# Substitutions in a nanobody designed against a UBP-type domain-containing protein

The target was a UBP-type domain-containing protein.

Target sequence: MAGVGDWKHIKKAECPHIADLKEDTTSEKDACEVCGFNEDLRICLTCGKVFCCESHNAHNTEHFKSSDHPFVKPHKCDYNWLWCYKCNAFLEF

Starting nanobody sequence, numbered sequentially along the chain: QLQLVESGGGLVQAGGSMRLSCAASRNIEYYFVGWHRQAPGKQRELVAKIDTYSTDYADSVKGRFTISRDNTKNTVYLQMNSLKVEDTAVYYCAAAGPPSEDLYWGQGTQVTVSS

A model of the two together, with the target as the first chain:
Amino acid sequence: MAGVGDWKHIKKAECPHIADLKEDTTSEKDACEVCGFNEDLRICLTCGKVFCCESHNAHNTEHFKSSDHPFVKPHKCDYNWLWCYKCNAFLEF
Amino acid sequence: QLQLVESGGGLVQAGGSMRLSCAASRNIEYYFVGWHRQAPGKQRELVAKIDTYSTDYADSVKGRFTISRDNTKNTVYLQMNSLKVEDTAVYYCAAAGPPSEDLYWGQGTQVTVSS
Repeated sequence: MAGVGDWKHIKKAECPHIADLKEDTTSEKDACEVCGFNEDLRICLTCGKVFCCESHNAHNTEHFKSSDHPFVKPHKCDYNWLWCYKCNAFLEF
Repeated sequence: QLQLVESGGGLVQAGGSMRLSCAASRNIEYYFVGWHRQAPGKQRELVAKIDTYSTDYADSVKGRFTISRDNTKNTVYLQMNSLKVEDTAVYYCAAAGPPSEDLYWGQGTQVTVSS
């Protein structure tokens, strides 16, 4: 049984949702568009909106619940990963 | 920061039942949450795990333990039935939220099963 912190990783070709992914999505926003929090931001790779994450109010996850847009990545930070909510996995390049 | 608080532990006779609670400081519907236990002199082990889409169990507890969630209370439960002396341990809940590299732990709750 994989541990709680042992994240699932799949190749992008294995993700059935990949057609909706816009990898070149950018935004000039530097704060969560819902609450204004300005750290640990996530960008939606379908619509380009920017949100706080689970370290604050988790507006990234609320956006997924309301929009069905399944892809997020870190915004304006040194980390570089890609998450699909519908696969419950990181996508590898 | 997400806060996790376990409760519901105590003393129970073998064959008995007990329910543990892991209360979170906010909604954890899309988190990966696991119950772990550590018996004296042993390594901490994952016994049950829940995410939005699935549950999984260690072989030693399958059929006896059930993990569940109530999102209206931000709480994950571990229902423990048919308890054995070997289930005696400190039980910890841990959670990781997607997309996240952080792993959050509760303080633990003691479960003691007497013969």

All structures and effects on binding were computational predictions, not measurements.

## Side chains across the three CDRs

In round 1, the CDR3 substitution L103F underperformed the starting design in silico by a wide margin. L103 had rested against target V4, whereas the variant could not be placed reliably on the target. The larger, more rigid ring may have fitted poorly beside the target's N-terminal loop.

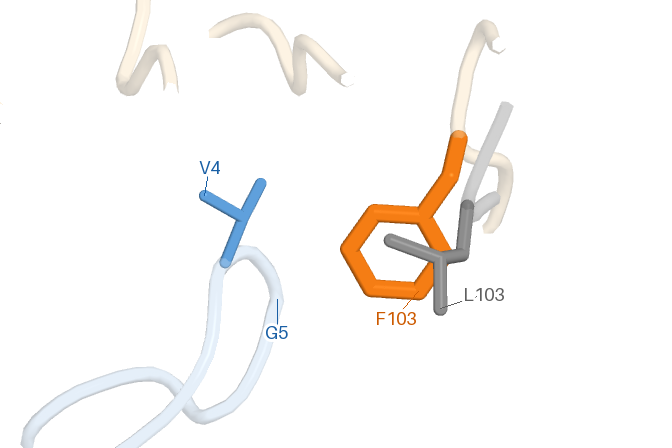
L103F beside target V4 and G5, with the old side chain in gray, the new one in orange and target residues in blue. Here and below, any dashes link polar atoms that lie close in one sampled model; the text counts only contacts that most of the models share.

Round 2 introduced A58V in CDR2, which performed on a par with the starting design. Alanine had only grazed target M1, and valine packed against it. Elsewhere, binder Y53 gained a hydrogen bond to the backbone of target K86, while binder Y30 lost contact with target T61. The substitution was not kept.

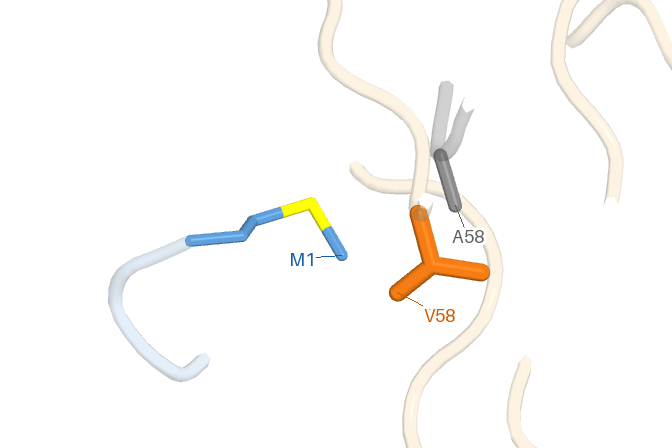
A58V with target M1.

Y30D, in CDR1, greatly underperformed the running best in round 3. The tyrosine had lain against T61, F64 and K65 on a target helix, and the variant had no dependable binding mode. A short, charged aspartate probably could not replace the broad surface of the ring.

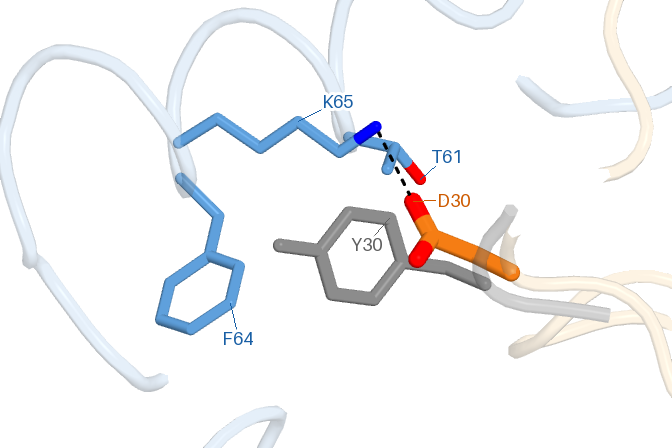
Y30D with target T61, F64 and K65.

Round 4 tested Y53W in CDR2, and the variant underperformed severely in silico. Y53 had hydrogen-bonded to the backbone of target Y85 and packed against target N88. With tryptophan, the modelled complex was uncertain, suggesting that an aromatic ring of a different shape, lacking the hydroxyl, was not enough.

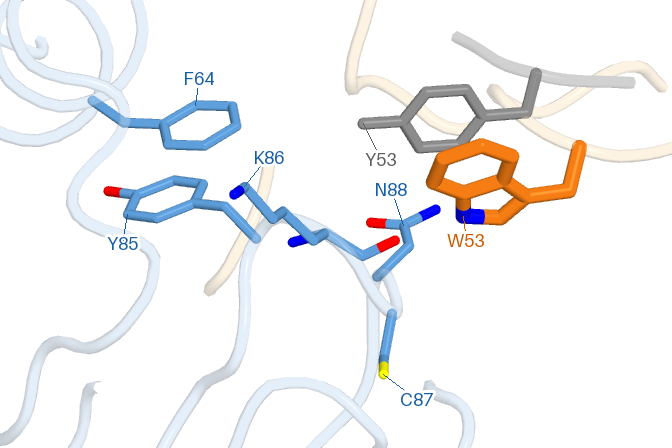
Y53W with target F64 and Y85 to N88.

In round 5, the CDR3 substitution P99G roughly matched the running best and was not retained. Proline had contacted target V72, W81 and W83, with its backbone hydrogen-bonded to target R42. Glycine only brushed target W7, W81, W83 and F90, and binder F32 lost contact with target W83. New packing of binder H36 against target V4, and of binder P98 against target E54 and Y85, may have compensated.

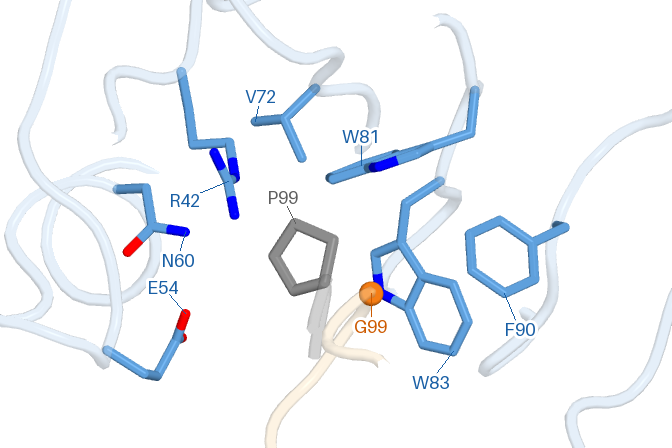
P99G with target residues including R42, V72, W81 and W83.

Y57N, made in CDR2 in round 6, left predicted binding essentially unchanged. Both side chains made only marginal contact with target M1. The salt bridge between binder E29 and target K65 disappeared without evident cost, so it may have contributed little. Y57 was retained.

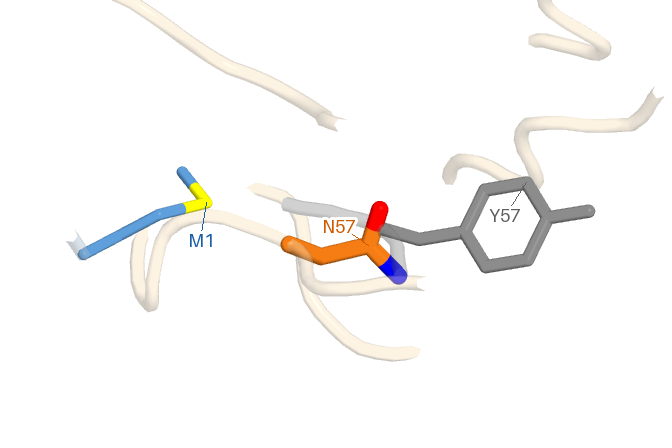
Y57N with target M1.

Round 7 introduced Y53M in CDR2, which heavily underperformed in silico. No trustworthy complex emerged. Methionine offers a flexible hydrophobic surface, but it presumably could not reproduce the tyrosine's hydrogen bond to the backbone of target Y85 or its fit against target N88.

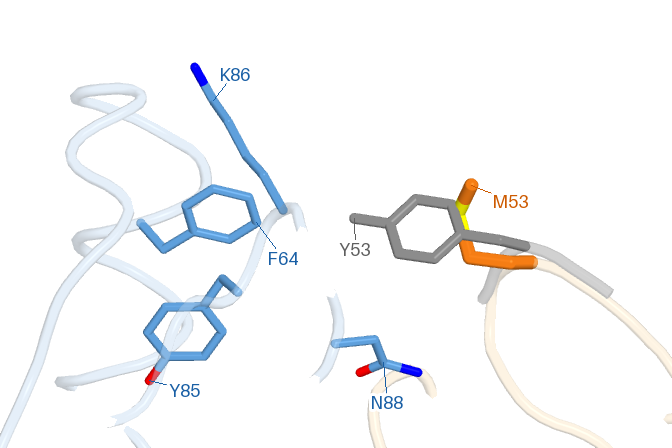
Y53M with target F64, Y85, K86 and N88.

With P99K in CDR3, the round 8 variant underperformed the running best by a large margin. Its position on the target was unresolved. Proline had occupied a largely hydrophobic site formed by target V72, W81 and W83, where lysine may have had to bury a positive charge close to target R42.

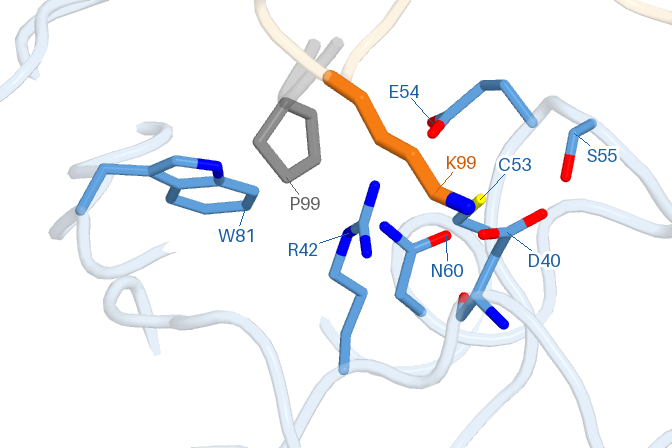
P99K laid onto the earlier design's pose, with target residues including R42, E54, N60 and W81.

In round 9, the CDR2 substitution Y53R strongly underperformed in silico. The variant could not be docked with confidence. Arginine can donate hydrogen bonds, but its length and charge apparently did not suit the site that tyrosine had occupied by target Y85 and N88. The starting design remained the running best.

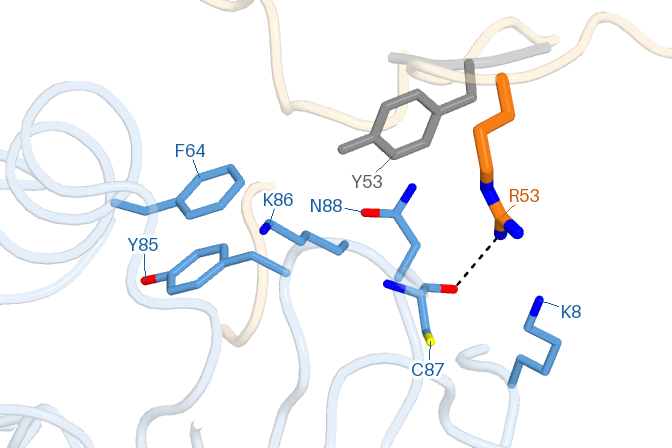
Y53R with target K8, F64 and Y85 to N88.

## The target's N-terminal loop and the interface rim

Round 10 tested F32E in CDR1, which outperformed the starting design in silico and became the running best. Phenylalanine had packed against target W7, W83 and N88. Glutamate kept the W7 contact, reached target V4 and hydrogen-bonded to the backbone of target G5. Exposed loop backbone offers amide partners for a carboxylate, which plausibly explained the gain, even though binder P99 lost its backbone hydrogen bond to target R42.

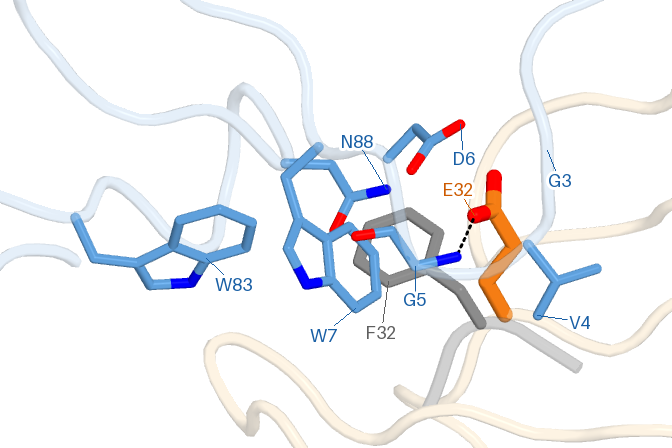
F32E with target G3 to W7, W83 and N88.

D102R, in CDR3, performed about as well as the F32E design in round 11 and was not adopted. Aspartate had skimmed target S55, and arginine found no persistent partner. Tolerance of a charge reversal was consistent with a position at the rim of the interface.

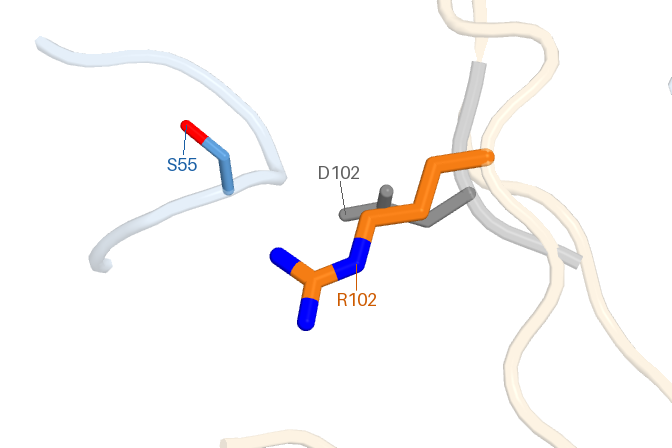
D102R with target S55.

In round 12, the CDR1 substitution V33S underperformed the running best. Both residues made only glancing contact with target V4. Binder K49 lost its packing against target M1, but binder A94 gained contact with target V4, and hydrogen bonds formed between binder Y53 and the target K86 backbone and between the binder P99 backbone and target R42. These contacts did not explain the decline.

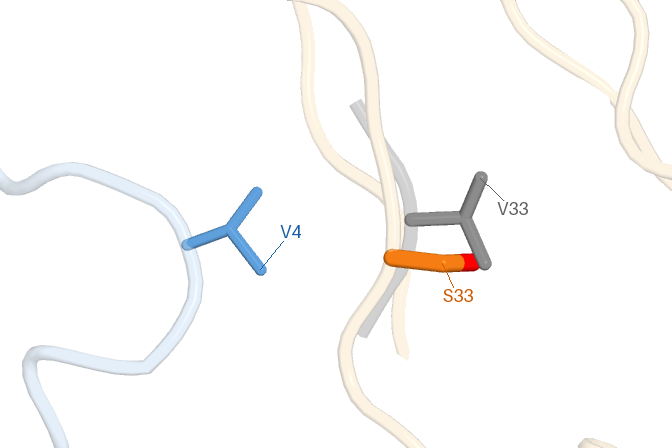
V33S with target V4.

## CDR3 and the target's aromatic pocket

Round 13 introduced P99A in CDR3, and the variant outperformed the running best in silico. In the F32E design, proline had contacted target W81, W83 and F90. Alanine kept the tryptophan contacts and restored the backbone hydrogen bond to target R42. Binder H36 and A94 also met target V4, while binder K49 and P98 lost their packing against target M1 and W7, respectively. Removing the proline ring may have let the loop settle more favorably. F32E+P99A was carried forward.

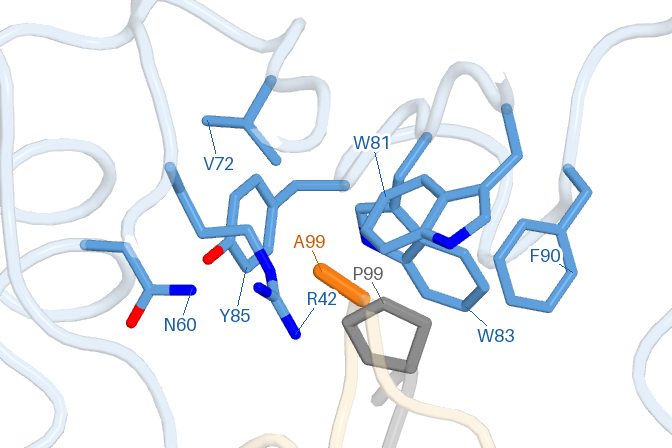
P99A with target residues including R42, W81, W83 and F90.

A99Y, at the same position, outperformed F32E+P99A in round 14. Where alanine had packed only against target W81 and W83, tyrosine also reached target R42, E54, N60, V72 and F90. In place of alanine's backbone bond, it hydrogen-bonded to target R42, N60 and the backbone of E54. A neutral ring with a polar tip appeared to suit this pocket, filling its hydrophobic interior while pairing with its polar edge.

Elsewhere, the backbone of binder S100 gained a hydrogen bond to target W7, and binder K49 regained contact with target M1. Binder A96 shifted from target W7 to V4, which binder H36 and A94 no longer packed against. The running best became F32E+P99Y, written relative to the start.

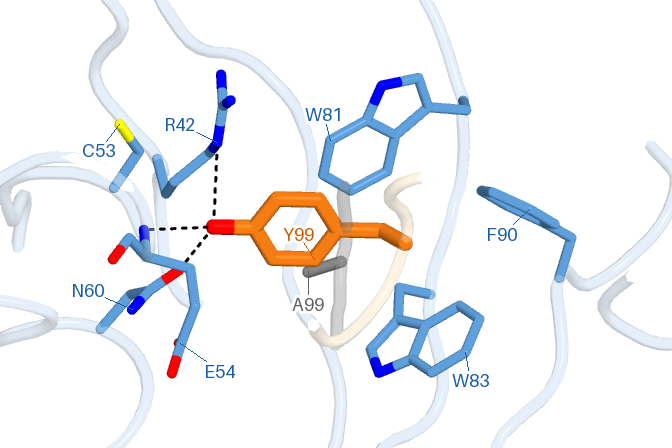
A99Y with target residues including R42, E54, N60, W81, W83 and F90.

## Contacts surrounding the pocket

In round 15, Y53T in CDR2 underperformed the running best in silico. Tyrosine had hydrogen-bonded to the backbone of target Y85 and lain against target K86 and N88, whereas threonine scarcely reached N88. Binder T52 gained a hydrogen bond to target N88, but binder Y99 lost its bond to target R42. Threonine's hydroxyl probably sat too close to the main chain to stand in for that of tyrosine.

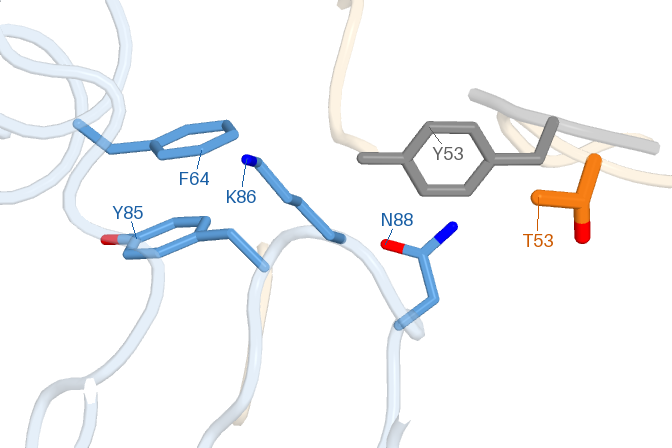
Y53T with target F64, Y85, K86 and N88.

Round 16 tested L103V in CDR3, which came out level with the running best and was not kept. Like leucine, valine packed against target V4, a residue with which binder K49 gained contact and binder E32 lost it. A smaller aliphatic side chain thus seemed sufficient, although it was tested in a different background from phenylalanine.

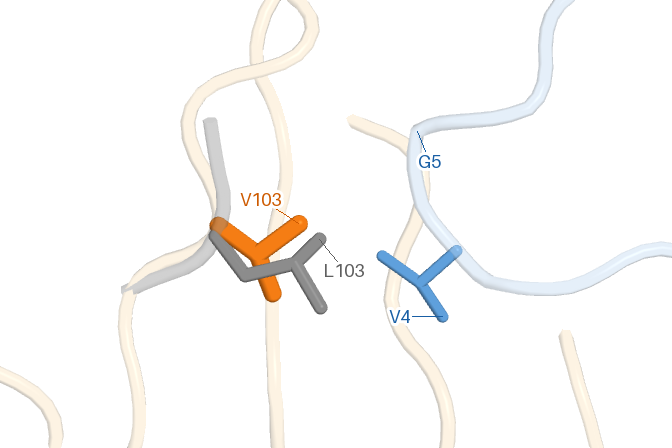
L103V with target V4 and G5.

The CDR1 substitution N27S made no appreciable difference in silico in round 17. Asparagine had been in faint contact with target K65, and serine had no lasting contact, suggesting a minor role for this side chain. N27 was retained.

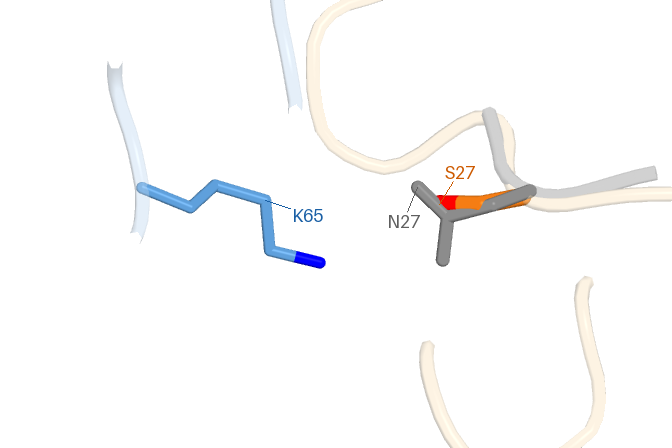
N27S with target K65.

## The whole interface

The best design overall was F32E+P99Y, which far outperformed the starting design in silico and had a confidently predicted interface.

Final nanobody sequence: QLQLVESGGGLVQAGGSMRLSCAASRNIEYYEVGWHRQAPGKQRELVAKIDTYSTDYADSVKGRFTISRDNTKNTVYLQMNSLKVEDTAVYYCAAAGPYSEDLYWGQGTQVTVSS

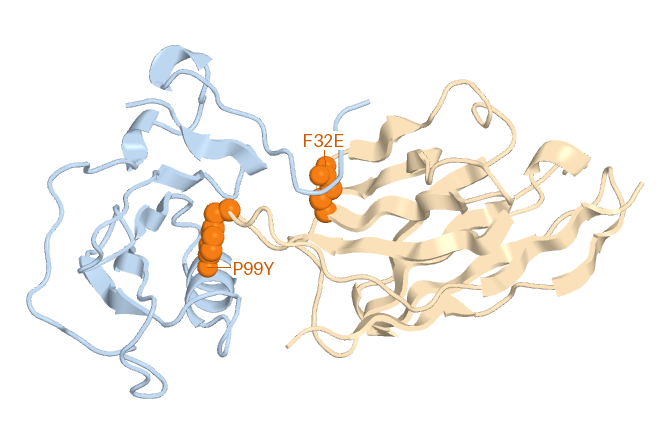
The final complex, with the target in pale blue, the binder in pale orange and the side chains that differ from the start as orange spheres.

The predictions favored a tyrosine at binder position 99, filling the pocket lined by target V72, W81, W83 and F90 and hydrogen-bonding to target R42, N60 and the E54 backbone. At position 32, they preferred glutamate to phenylalanine, apparently because it paired with the backbone of the target's N-terminal loop. They also favored keeping binder Y30 against the target helix, binder Y53 within reach of the target Y85 backbone, and leucine or valine at position 103 against target V4. Binder R26, Y31, L46, K49, D56, A96, P98 and S100 made further contacts, but their preferences went untested.

The predictions argued against lysine at binder position 99, aspartate at 30, phenylalanine at 103, serine at 33 and every tested replacement of Y53, while the substitutions at peripheral positions 27, 57, 58 and 102 changed little. Overall, the computed interface rewarded side chains that combined close packing with a polar group placed to meet the target's backbone.